# Refining a minibinder against a bacterial VRR-NUC domain

Arginine and lysine are awkward residues to bind: their charged tips are comfortable in water, while their long carbon stems favor nonpolar company. The site considered here, on a bacterial VRR-NUC domain-containing protein, is rich in both. Every structure and outcome below is a computer model's view of the interface, not a laboratory measurement.

Target sequence: MARIPKHMNGGHDQVVKKLAGQLKQDGWQVKADLPNRKQPDPIGKKGRIPDIQATKLGRNKLIEVETPSTVNSHREQASTFRRSAAQKKNASFDLVLADDD

Starting 92-residue minibinder: DNDVKIESIEIEEDEEFGVIVVDVVLEGGTEYEVIVKLEDGKPVFYFYQVDKGYYVTLTANGVIVKSNPDDLEEFLALAVKIAEIIEALLLQ

Predicted complex (target, then binder):
């Protein structure tokens, strides 16, 4: 997998779809919080669902997609995923900015 | 006189995930969340600028950048200074 980009053009769900597709093409098993898709596992005591959860050969990726309008108001969610990934040796968290609709 | 002006530092242990979390607020309101853990006996800092989504990991072996800030050199200098302050506070 190429590095996870800092920004991607498109709205929230469009960016989630693009990232999930790129990861799948790179051989990751991908769960995405999108309609009619296999949902990622809940994380933390509040059961928060990341936008993308991907696994490959024991490595884990969590990806959250935000917009300039939502990134601050959703910081607790991002923090949960960041802490979860930091706890594990072979996990990573990335935040990707999409466009506001 | 280009030193970091820190308004507050709050250190907590997150028992759910077993990590140390440091919330840093600069003068002007910029906020960072720093996660500190030991890897192979050495501190690792997961440094995140909350309002921008910028993310840098500082390790004993170097810097791992996950999201490029607009001014990476200035951001890294800031992250290093904050990490030094955090280490000093944790060793008290």

The binder's strands face a helical stretch of the target bearing R75, R82 and R83, and its loops reach toward the target's K6 and K45. Each round modifies the current lead, the best design so far, and is judged against it.

## Round 1: F17N

If F17N is made, binding is likely to be poorer. The binder's loop residue F17 nestles among the target's I43, T80, R83, S84 and Q87. Small, polar asparagine presumably cannot fill that space, and the model finds no reliable binding arrangement.

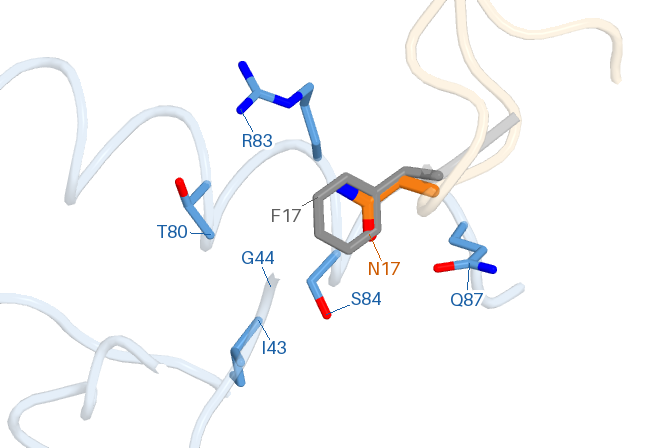
F17N beside target I43, T80, R83, S84 and Q87, with the old side chain gray, the new one orange and target residues blue. Here and below, any dashes link polar atoms that lie close in one sampled model; the text follows the consensus of the predictions, so the two can differ.

## Round 2: E16K, V21D, D70R

This variant is predicted to bind more loosely than the current lead. The binder's E16 lies against target G44 and K45, V21 touches target R83, and D70 forms a salt bridge with target K6. Reversing two charges beside lysines could cause repulsion, but the variant's placement is uncertain and no single substitution can be blamed.

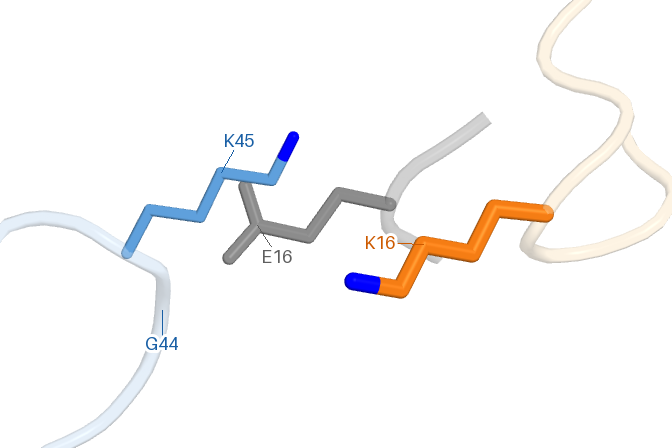
E16K near target G44 and K45, overlaid on the earlier pose.

## Round 3: V21G, G53P, Y55E

With V21G, G53P and Y55E, predicted binding improves greatly. In a binder loop, G53 only grazes target L95, whereas P53 rests against K6, L95 and L97. Proline may both stiffen the loop and supply nonpolar surface. Nearby, the binder's D51 gains contact with target V71 and a hydrogen bond to N72.

On the strands, G21 gives up most of valine's contact with target R83, and position 55 still just brushes target F93. The credit cannot be divided, and all three substitutions enter the current lead.

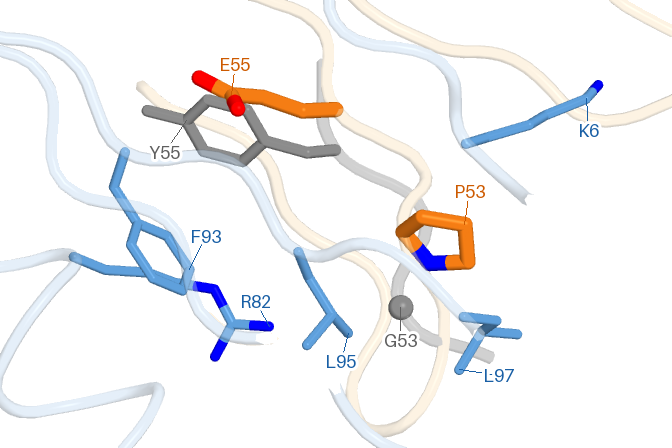
G53P and Y55E with target K6, R82, F93, L95 and L97.

## Round 4: D51S

If D51S is made, binding is likely to be comparable. Serine keeps this loop's contact with target V71 and its hydrogen bond to N72, but loses the salt bridge to R75. That bridge seems dispensable, perhaps because the binder's E31 also pairs with R75. The current lead keeps D51.

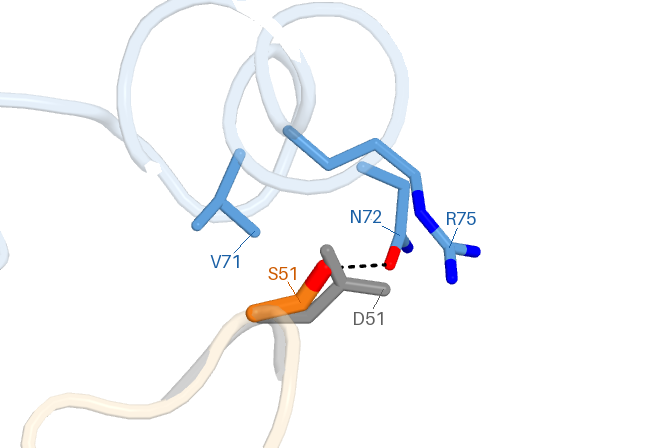
D51S with target V71, N72 and R75.

## Round 5: E16K, F17H, E33D

This combination is expected to bind far more loosely. Besides altering both loop residues, it shortens the binder's E33, which reaches from a strand to hydrogen-bond with target S79 and pair with R82 and R83. Aspartate may fall short, though no dependable complex emerges to separate the effects.

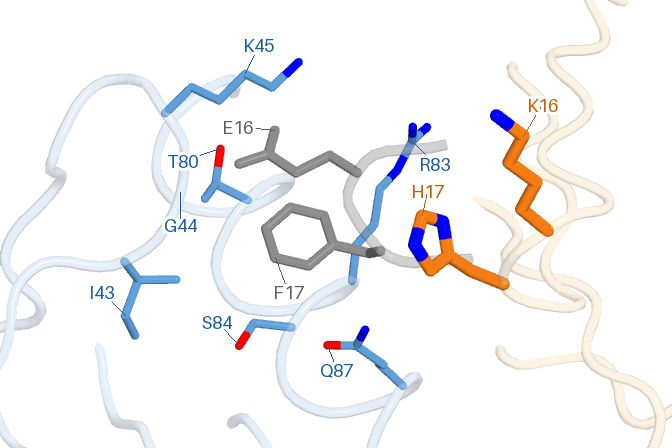
F17H and E16K near target I43, G44, K45, T80 and R83, overlaid on the earlier pose.

## Round 6: F17I

With F17I, predicted binding suffers badly, and the model cannot place the binder with confidence. Isoleucine is hydrophobic but branched, so the patch between target I43 and R83 appears to need phenylalanine's broad, flat shape as well.

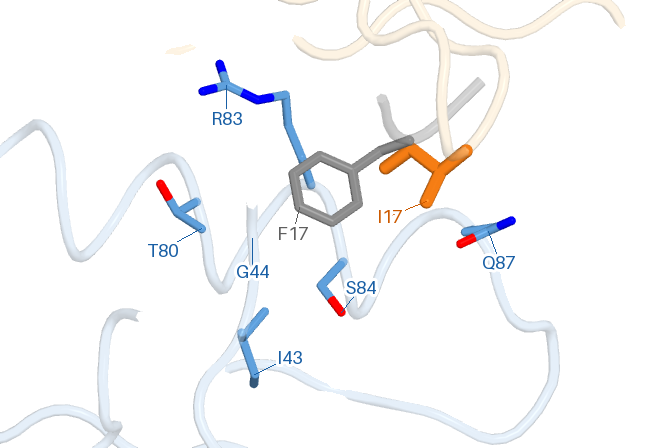
F17I among target I43, T80, R83, S84 and Q87.

## Round 7: F17H

If F17H is made alone, binding is likely to be much poorer, again without a trustworthy pose. Histidine is flat and aromatic, but smaller and more polar than phenylalanine. Taken with asparagine and isoleucine, it suggests that this target patch wants a large, nonpolar ring.

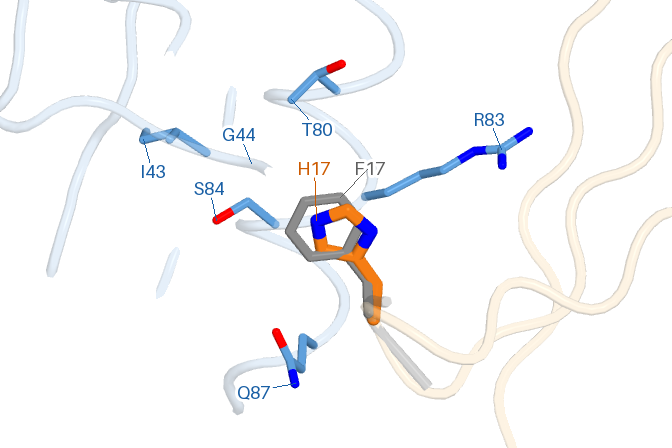
F17H among target I43, T80, R83, S84 and Q87.

## Round 8: K52P

K52P is predicted to bind far more loosely than the current lead. The binder's K52 only skims target R82 and L95, and proline makes no lasting contact. However, neighboring D51 loses its hold on target V71 and N72, and the binder's Y46 leaves target A86. A second consecutive proline may distort the loop.

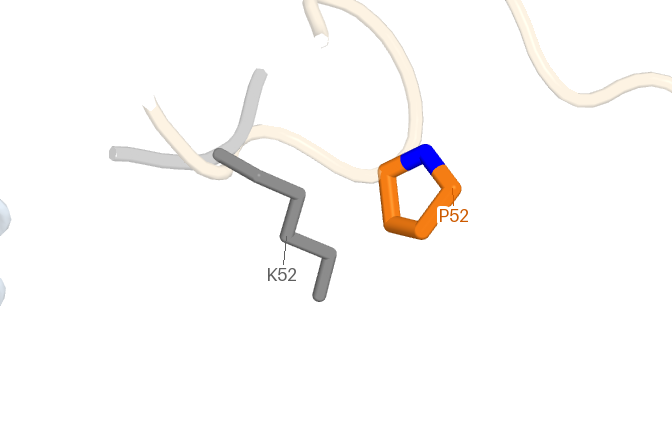
Position 52 in K52P, with the old binder overlaid on the new pose.

## Round 9: D14N, E33P, D51S

With these substitutions, predicted binding falls sharply and no convincing complex forms. D14N and E33P remove acids that pair with target R83, and proline also tends to disrupt strands. Since D51S alone is tolerated, suspicion falls on those two, separately or together.

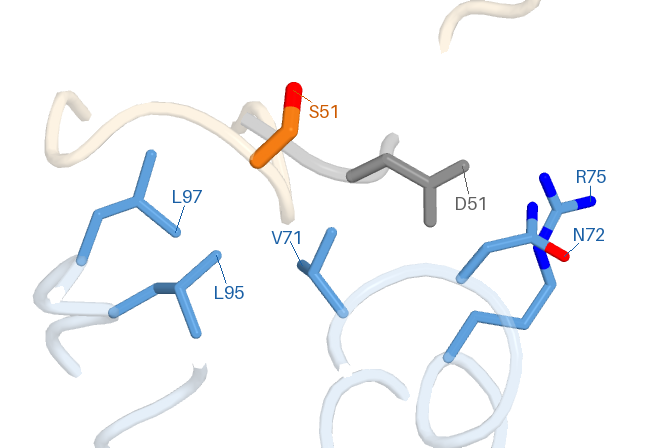
D51S near target V71, N72 and R75, overlaid on the earlier pose.

## Round 10: K52N

If K52N is made, binding is likely to be much poorer. Asparagine makes no persistent target contact, the binder's D51 loses its bonds to target N72 and R75, and Y46 again leaves target A86. Both replacements of K52 disturb D51, so lysine may help position the loop, though its own slight contacts do not explain how.

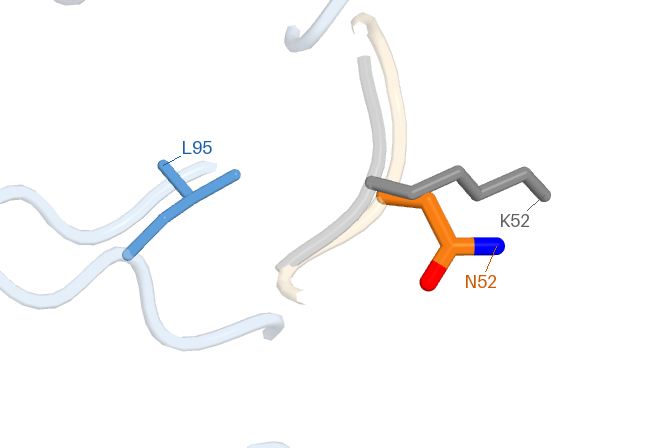
K52N near target L95.

## Round 11: E31S, E33A, S67W

This variant is expected to be a far looser binder, and its placement is unresolved. Two strand glutamates that pair with target R75, R82 and R83 disappear, while bulky tryptophan replaces a serine that grazes target K6. Lost charge pairing is a plausible cause, but crowding could contribute.

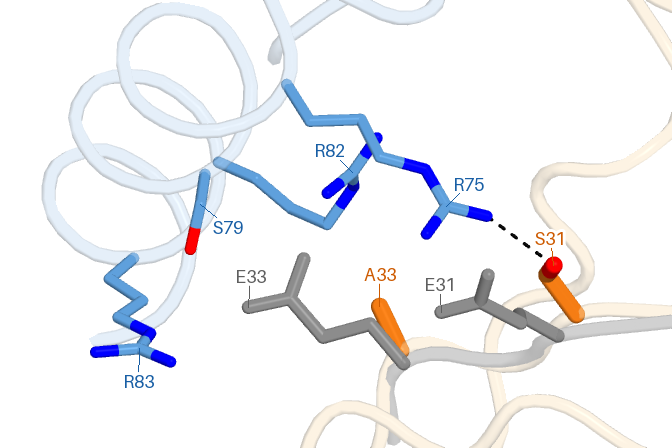
E33A and E31S with target R75, S79, R82 and R83.

## Round 12: E31Y, I35R, K37P

With this trio, predicted binding suffers heavily and no reliable pose remains. All three sit on one binder strand. E31Y removes a partner for target R75, I35R puts positive charge where isoleucine lies against target R82 and R83, and K37P removes a lysine that hydrogen-bonds to the backbone of target A86. Any could be responsible.

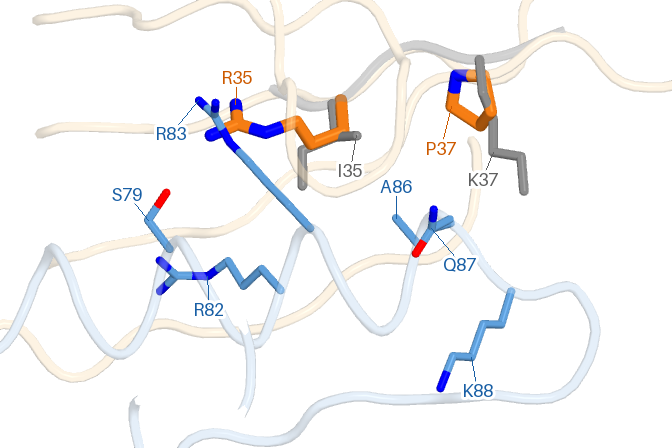
I35R and K37P near target R82, R83, A86 and Q87, overlaid on the earlier pose.

## Round 13: E16L

If E16L is made, binding is likely to be much poorer, with no well-defined complex. The binder's glutamate hydrogen-bonds to the backbone of target K45. Leucine's side chain cannot, which may leave this loop unanchored.

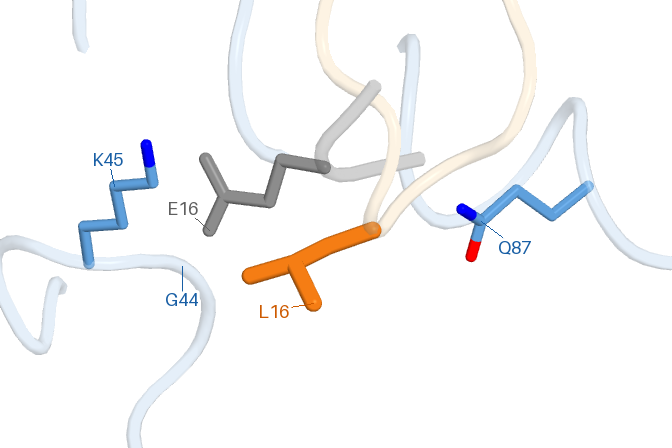
E16L with target G44, K45 and Q87.

## Round 14: E31Q

E31Q is predicted to bind more loosely than the current lead. Glutamine has nearly glutamate's shape and still hydrogen-bonds to target R75, but the salt bridge is gone, suggesting that the charge itself matters. The binder's E55 also moves close to the similarly charged target D94.

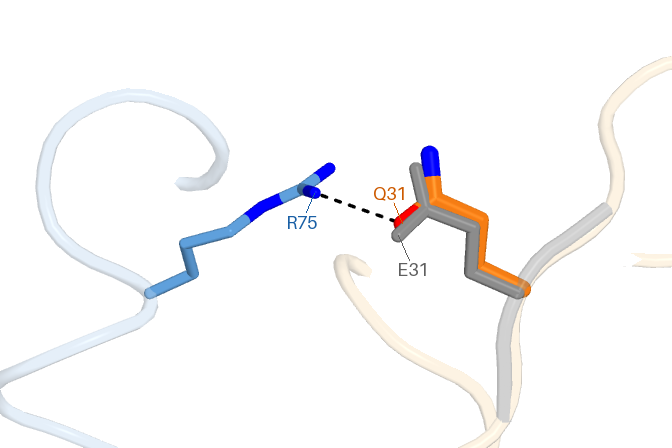
E31Q with target R75.

## Round 15: E16V

With E16V, predicted binding drops steeply. Valine still touches target K45 but loses the backbone hydrogen bond and the contact with G44. Elsewhere, the binder's K66 loses its salt bridge to target D94. As with leucine, nonpolar bulk seems a poor replacement for glutamate's polar tip.

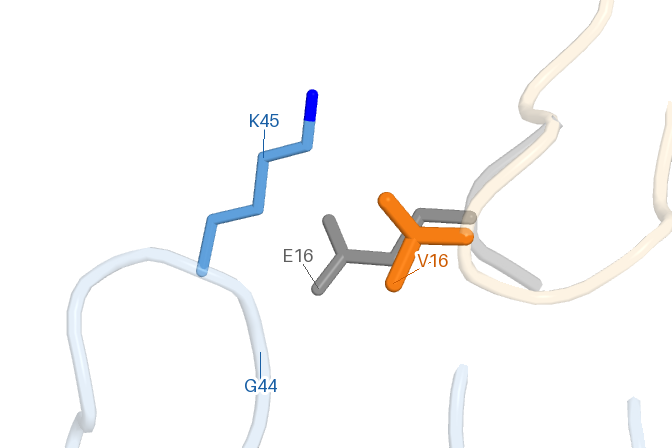
E16V with target G44 and K45.

## Round 16: Y46R

If Y46R is made, binding is likely to be better. At this strand position, arginine rests against target A86 just as tyrosine does. Around it, the binder's D40 gains a salt bridge to target K89 and K37 settles against target Q87, while I35 and K37 lose their contacts with A86 and F17 loses its backbone hydrogen bond to Q87. The benefit may therefore be indirect, from a shift at this edge of the interface. Y46R joins the current lead.

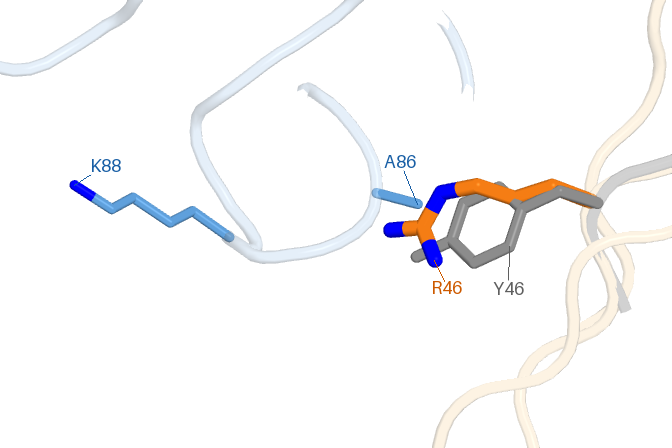
Y46R with target A86 and K88.

## Round 17: G18D

G18D is predicted to bind on a par with the current lead. Neither glycine nor aspartate makes sustained target contact from this strand position, so the added charge apparently finds no partner. G18 stays.

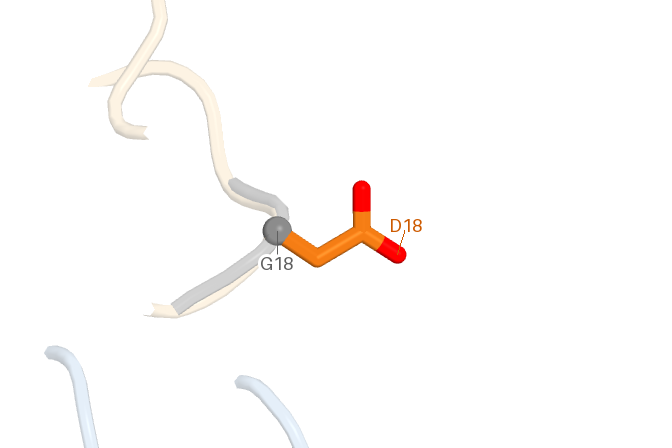
The binder around the G18D substitution.

## The resulting design

The best design is that of round 16, carrying V21G, Y46R, G53P and Y55E. It is predicted to bind far better than the start, with a confidently modelled interface.

Final sequence: DNDVKIESIEIEEDEEFGVIGVDVVLEGGTEYEVIVKLEDGKPVFRFYQVDKPYEVTLTANGVIVKSNPDDLEEFLALAVKIAEIIEALLLQ

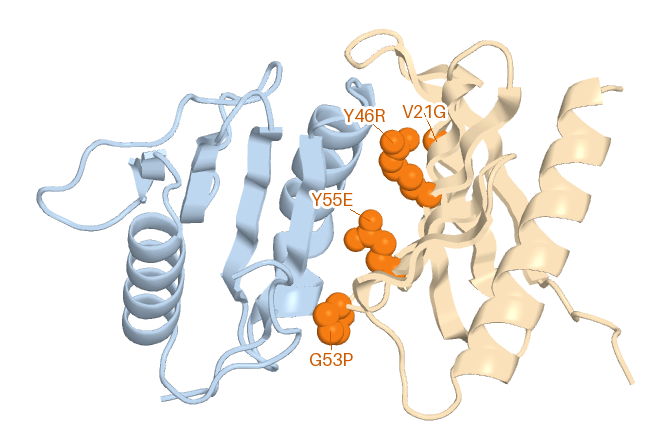
The final complex, with the target pale blue, the binder pale orange and side chains that differ from the start as orange spheres.

## What this target wants

The predictions favor a large, nonpolar ring at binder position 17, against target I43 and R83, and glutamate at 16 to hydrogen-bond with the target's K45 backbone. They favor acids facing the arginines: E31 for target R75 and, on less direct evidence, E33 for R82 and R83, supported by E12 and D14.

In the binder's 51–53 loop, the favored pattern is a small hydrogen-bonding residue for target N72, then lysine, then proline against target K6 and L97, although that proline is only tested in combination. Arginine is preferred to tyrosine at 46, so positive charge can suit the edge of this basic site.

The predictions argue against smaller or polar residues at 17, aliphatic residues at 16, neutralizing E31, and replacing K52 merely because it makes little contact.